Mutations in a minibinder against a Bacteroidota HTH hxlR-type domain-containing protein

The target was an HTH hxlR-type domain-containing protein from Bacteroidota.

Target sequence: MRYIENPYDCPVTRAMSIFGGKWKPIILNCIGESSLRFGKLNQLMPAISNKVLSNELKELETLGLIERTAFKESSQRVEYTLSDSGKSLMPVLHEIANWGNSNQAKKIVTEMVK

Starting binder: DDADDFTVEELQDAAEKFSKKAVKEAMKSFRERGSPSEEDMENLALAFIFDAYAFGKTLEKMRQ

The predicted pose of the binder on its target:
């Protein structure tokens, strides 16, 4: 018998922790194929606070979806890129967004917000 | 009158709240029984649909 000892051991729960969060899919989309500093990410997402963005980036790194690179010549120069896993996830997120723009999704969401 | 009456930010917030609740209930079922209930799975599917809609609107807004 197999017990779930960690919420992220369940595949559904793990997927929803990424997609169901307000900022994680947006952060991944903003990084894309780029290498970005924290300040640039903040510029792209002005509604997110520095504290929330920092926490989300740490979580994404722990999930293995992004990589953090610190440059030797400056301890303040840190950049974020998608990992191989993060890159492979992006087409999936885009297909989800494409379906999300369908009339079927709109109808279901309309019933949910009534 | 429907989902169109909400801003993207409002949709994101609502979807996040719904998703957090759906995940929380599914985790409770996993801890208590080792598997989710049928109701848990239905709510997770609805949460996914809500999240997909909100994400699609967010990407559309970011491209404008």
């Amino acid at each position: 018998m197999r017990y779930i000892e960690n919420p992220y051991d369940c595949p559904v729960t793990r997927a929803m922790s990424i997609f169901g969060g307000k900022w994680k899919p947006i952060i991944l989309n903003c990084i894309g194929e780029s290498s970005l500093r924290f300040g640039k990410l903040n510029q792209l997402m002005p509604a997110i606070s520095n504290k929330v963005l920092s926490n989300e980036l740490k979580e994404l790194e722990t999930l293995g979806l992004i990589e953090r690179t610190a440059f030797k010549e400056s301890s303040q120069r840190v950049e974020y890129t998608l990992s191989d896993s993060g890159k492979s996830l992006m087409p999936v997120l885009h297909e989800i967004a494409n379906w999300g723009n369908s009339n079927q999704a709109k109808k279901i969401v309309t019933e949910m917000v009534k | 009158d429907d989902a169109d009456d909400f801003t993207v930010e409002e949709l994101q917030d609502a979807a996040e709240k719904f998703s957090k609740k759906a995940v929380k209930e599914a985790m409770k079922s996993f801890r208590e029984r080792g598997s989710p209930s049928e109701e848990d799975m239905e709510n997770l599917a609805l949460a996914f649909i809500f999240d997909a809609y909100a994400f699609g609107k967010t990407l559309e807004k970011m491209r404008q």

All structures and binding outcomes below were predicted by modeling, not measured.

Binder mutation L59->Q was predicted to weaken binding relative to the starting design, the first parent. L59, in helix 2, had rested against target N29, and the mutant could not be placed confidently. This contact may depend on leucine's nonpolar surface.

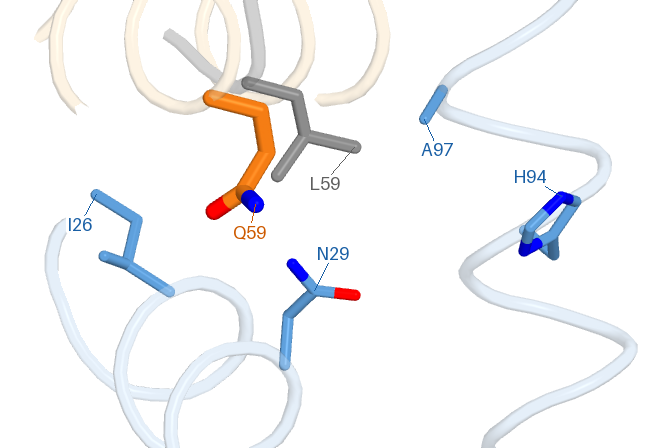
L59->Q near target I26, N29 and A97, with the old side chain gray, the new one orange and target residues blue. Dashes in these pictures mark polar contacts in a single prediction; the discussion ignores those that don't recur across predictions.

The mutant D2->Q, I49->L, D51->M was inferior by the score. In helix 2, I49 had packed against target W99 and I108, and D51 against target F19, while loop residue D2 made little contact. No reliable complex emerged to show which change was responsible.

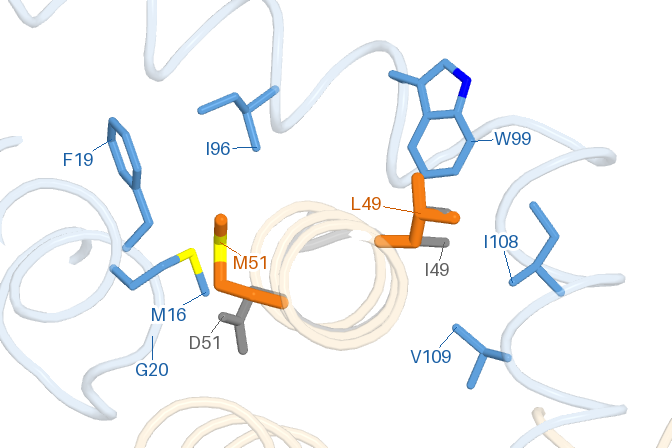
I49->L and D51->M near target F19, W99 and I108.

For S19->D with L44->Q, the predicted effect was negative. S19 in helix 1 had lain against target G20, and L44 in helix 2 against target V12. The mutant's placement was uncertain, but burying a charge or an amide at these sites could be costly.

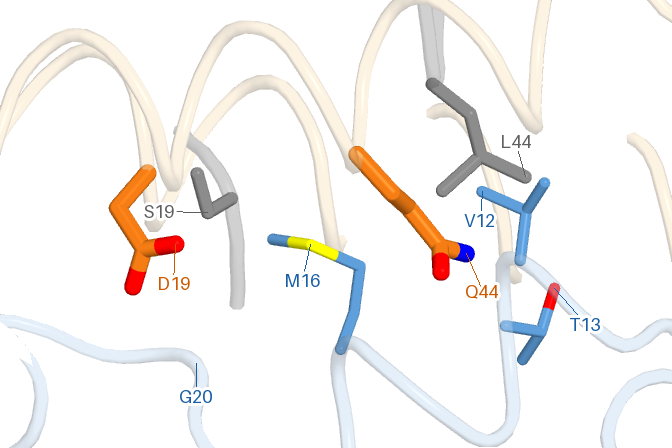
L44->Q and S19->D near target V12, M16 and G20.

Together, M27->L, D51->S and F55->L were predicted to improve binding, and this mutant became the parent. L27 in helix 1 kept target P7 and T13 and added Y8. In helix 2, S51 only grazed target F19, and L55 kept target P25 and A97 but lost F19 and L93. Elsewhere, binder G56 gained a backbone hydrogen bond to target N101. Removing a carboxylate from beside target F19 may have outweighed the lost packing, although no mutation was isolated.

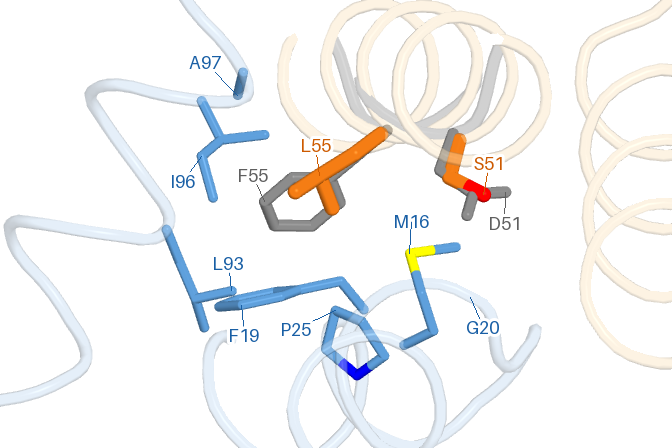
F55->L and D51->S near target F19, P25, L93 and A97.

The combination D4->E, L27->R, I49->T was superior by the score and was carried forward. R27 traded leucine's contacts for packing on target N6 and a salt bridge with target D9. E4, in the N-terminal loop, kept the salt bridge to target K106 and also packed against it. T49 retained target W99 and I108 and added A105. Better charge pairing was a plausible contributor, but the three effects could not be separated.

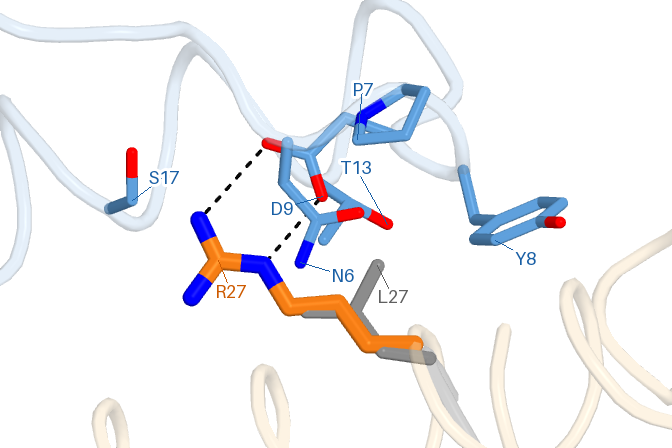
L27->R near target N6, P7, Y8 and D9.

L46->P with A47->T was predicted to impair binding severely. L46 had contacted target M112, whereas A47 only brushed target M16. The model gave no dependable pose, perhaps because proline, lacking a backbone amide hydrogen, disrupted helix 2.

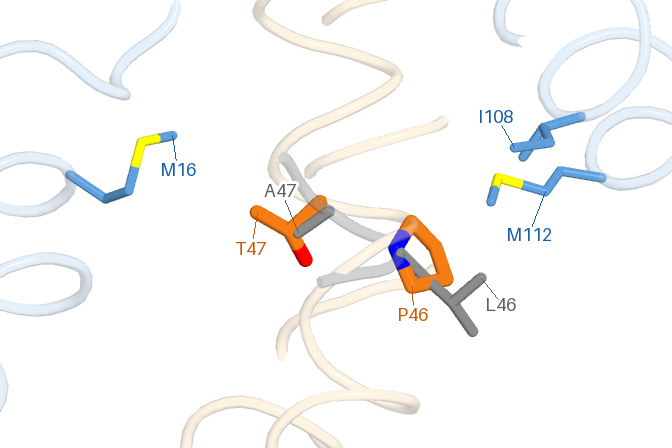
L46->P and A47->T near target M16, I108 and M112.

The predicted effect of E16->P, F48->Q and Y53->N was strongly negative. E16 had hydrogen-bonded to the backbone of target K22, F48 had sat among target M16, F19, I96 and W99, and Y53 had covered target K106 and V109. The mutant could not be positioned reliably. Losing two aromatic rings and putting proline into helix 1 were all likely liabilities.

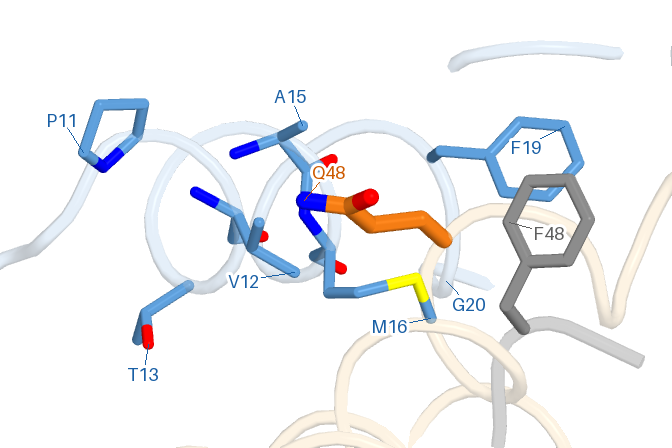
F48->Q, laid onto the parent's pose, near target V12, M16 and F19.

R27->K with L46->M was predicted to weaken binding. Although M46 added target I108 to its M112 contact, K27 held no stable contact, and the salt bridge to target D9 disappeared. Some packing on target V12 and M16 was also lost. Positive charge alone seemed insufficient at position 27, where arginine offers longer reach and more hydrogen-bond donors.

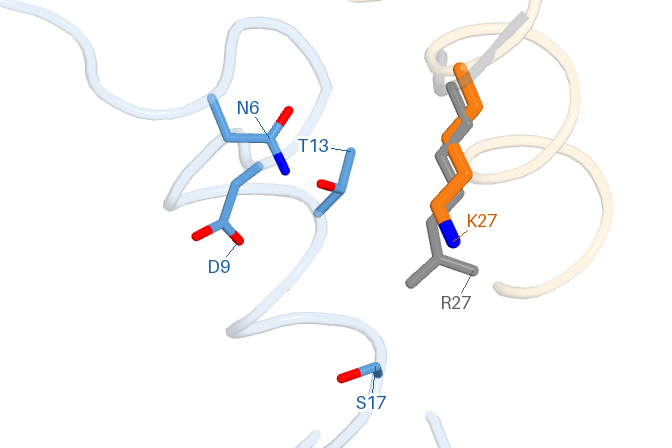
R27->K near target N6, D9 and T13.

The mutant L44->F, K57->R was inferior to the parent by the score. F44 reached target T13 as well as V12 and M16, but binder M41 lost its contact with target V12. Position 57 in helix 2 scarcely touched target N101 with either side chain. The rigid ring may have displaced neighboring packing.

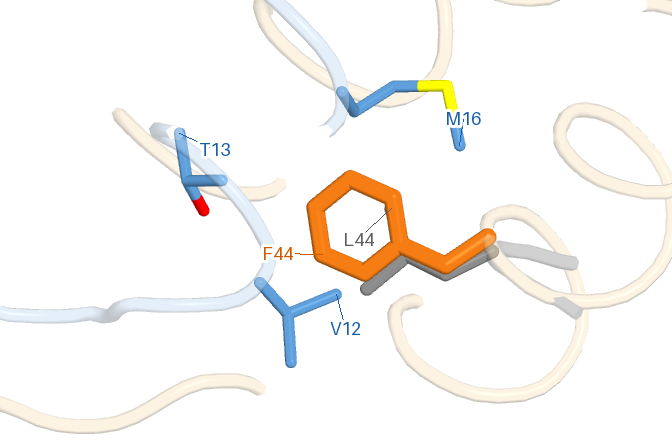
L44->F near target V12, T13 and M16.

F6->L with G56->A was predicted to strengthen binding, and both mutations were kept. Loop residue L6 preserved the contact with target V113. A56 packed against target A97 and N101, which glycine had only skimmed, although binder L55 lost target P25. The added methyl group may have filled a small gap and stabilized helix 2, but it was not tested alone.

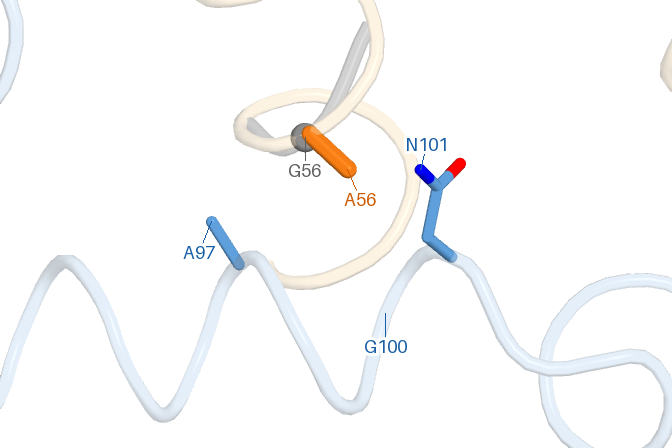
G56->A near target A97, G100 and N101.

For R27->K with A56->Q, the predicted effect was strongly negative. R27 had formed the salt bridge to target D9, and A56 had fitted against target A97 and N101. No trustworthy pose resulted. Lysine may again have failed to replace arginine, and glutamine may have been too large to sit so near the target helix.

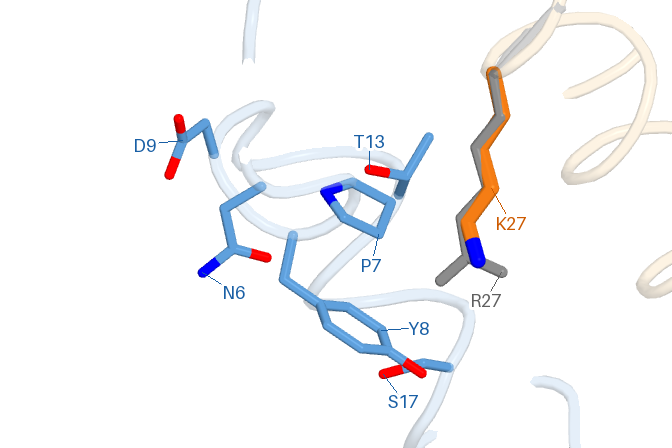
R27->K near target N6, Y8 and D9.

E4->H with L44->M was far inferior by the score. H4 touched target V109 instead of pairing with target K106, and neighboring binder A3 lost its packing on target T110. M44 kept target V12 but exchanged M16 for T13. Losing the salt bridge may have loosened the loop, and a new hydrogen bond from binder S19 to the backbone of target G20 did not compensate.

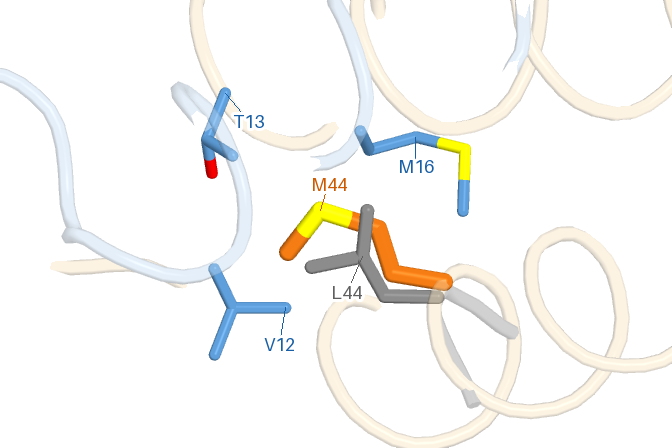
L44->M near target V12, T13 and M16.

A15->L with K57->E was predicted to weaken binding greatly. A15 in helix 1 had lightly touched target G20, and in this parent K57 hydrogen-bonded to target N101. The mutant's arrangement was uncertain, leaving crowding by leucine and loss of that bond as possible causes.

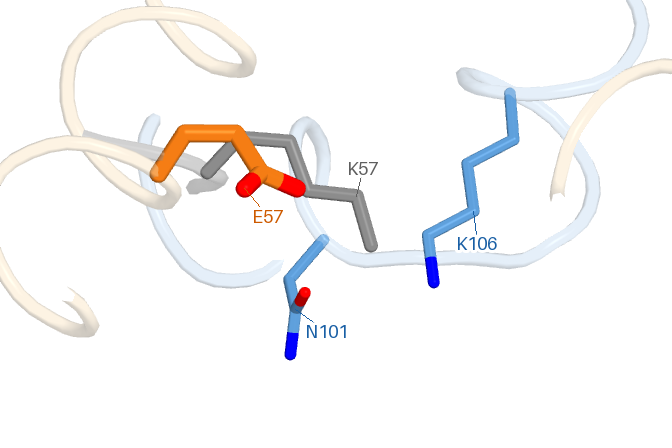
K57->E near target N101 and K106.

The pair D1->E, V23->Q was predicted to impair binding markedly. V23 in helix 1 had nestled against target T13, M16 and S17, whereas Q23 contacted target Y8 instead. Helix 1 also lost packing on target G20 and K22, while position 1 stayed peripheral. A long polar side chain probably suited valine's compact site poorly, though D1->E could also have contributed.

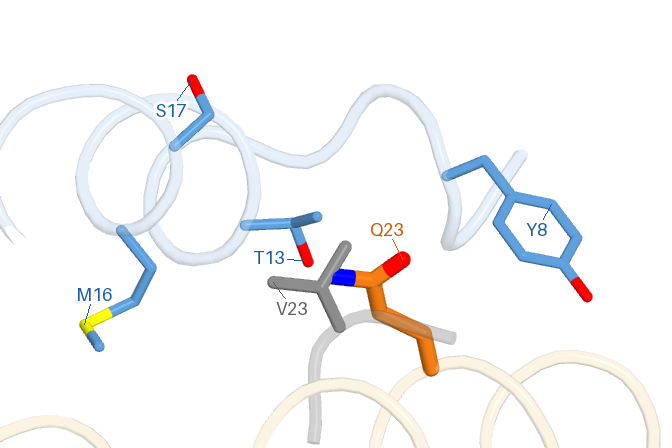
V23->Q near target Y8, T13, M16 and S17.

Alone, D1->M had a strongly negative predicted effect. Both side chains only grazed target T110, V113 and K114, so their contacts did not explain the size of the change. Elsewhere, binder A3, V23 and R27 lost packing on target T110, S17 and N6, respectively, suggesting an indirect shift.

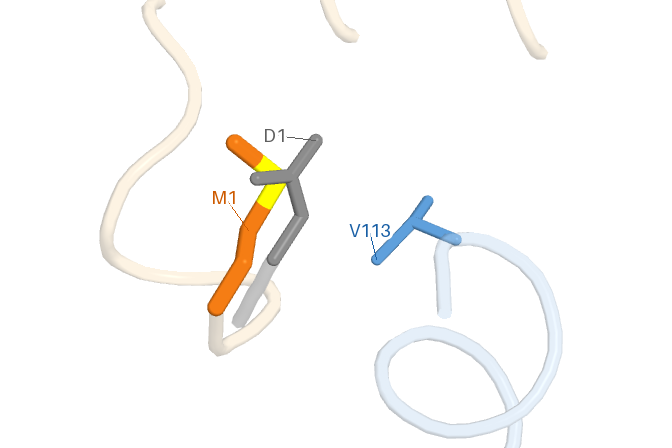
D1->M near target V113.

The mutant D2->Y, D13->E, P36->K was greatly inferior by the score. D2 had hydrogen-bonded to target T110, D13 in helix 1 had formed a salt bridge with target K22, and P36, between the helices, had touched target C10. Three separate contacts were altered, and without a credible pose the cause remained unresolved.

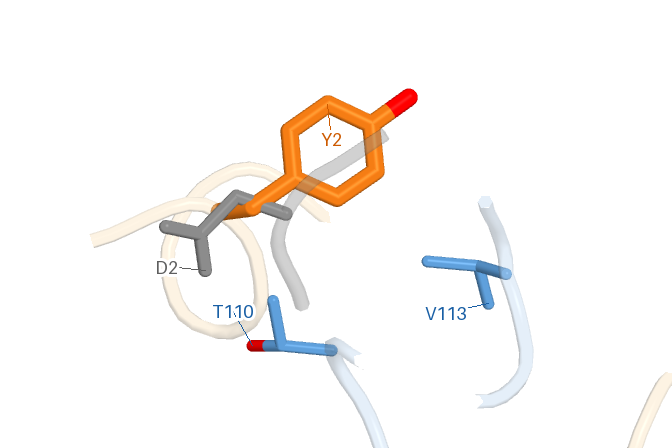
D2->Y near target T110 and V113.

L55->Y was predicted to improve binding and was retained. Y55 kept leucine's contacts with target F19, L93 and A97 and extended to P25 and I26. Binder T49 gained a hydrogen bond to target W99, while binder A52 lost its packing there and binder A56 moved from target N101 to G100. The larger ring probably filled this hydrophobic patch more completely, suggesting that the earlier F55->L had been carried by its companion mutations.

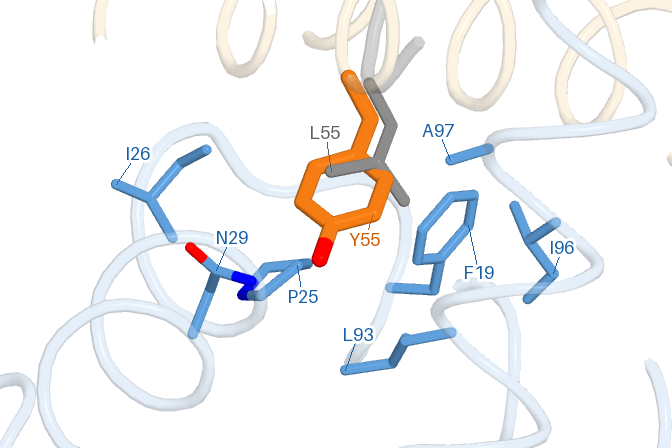
L55->Y near target F19, P25, I26, L93 and A97.

This mutant was the best overall, far superior to the start by the score, with a confidently modeled interface. It carried D4->E, F6->L, M27->R, I49->T, D51->S, F55->Y and G56->A.

Final binder: DDAEDLTVEELQDAAEKFSKKAVKEARKSFRERGSPSEEDMENLALAFTFSAYAYAKTLEKMRQ

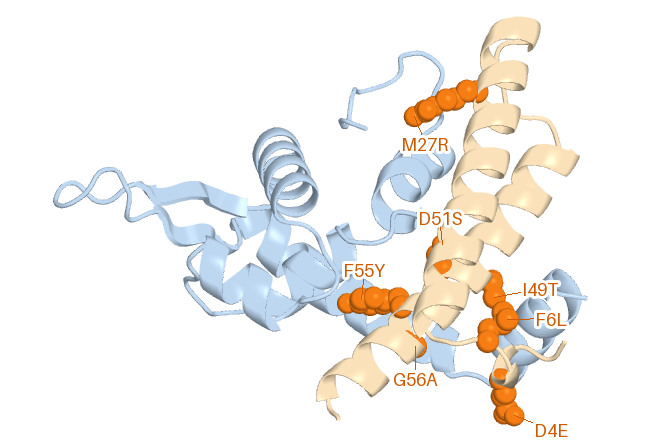
The final complex, with the target pale blue, the binder pale orange and side chains that differ from the start as orange spheres.

Overall, the predictions favored a largely hydrophobic helix 2 with aromatic side chains: F48 against target M16, F19, I96 and W99, Y55 against target F19, P25, I26, L93 and A97, and F50 and Y53 around target V109. Small residues lay between them at binder positions 49, 51 and 56, and aliphatic V23 and L44 covered the target helix around M16. The preferred polar contacts joined binder R27, E4, D13 and D2 to target D9, K106, K22 and T110, respectively. The predictions disfavored replacing binder D1 with methionine or L59 with glutamine. On the weaker evidence of combined mutations, they also argued against helical prolines, lysine at 27, histidine at 4, replacement of L44, bulk at 56 and polar side chains at 23, 48 and 53.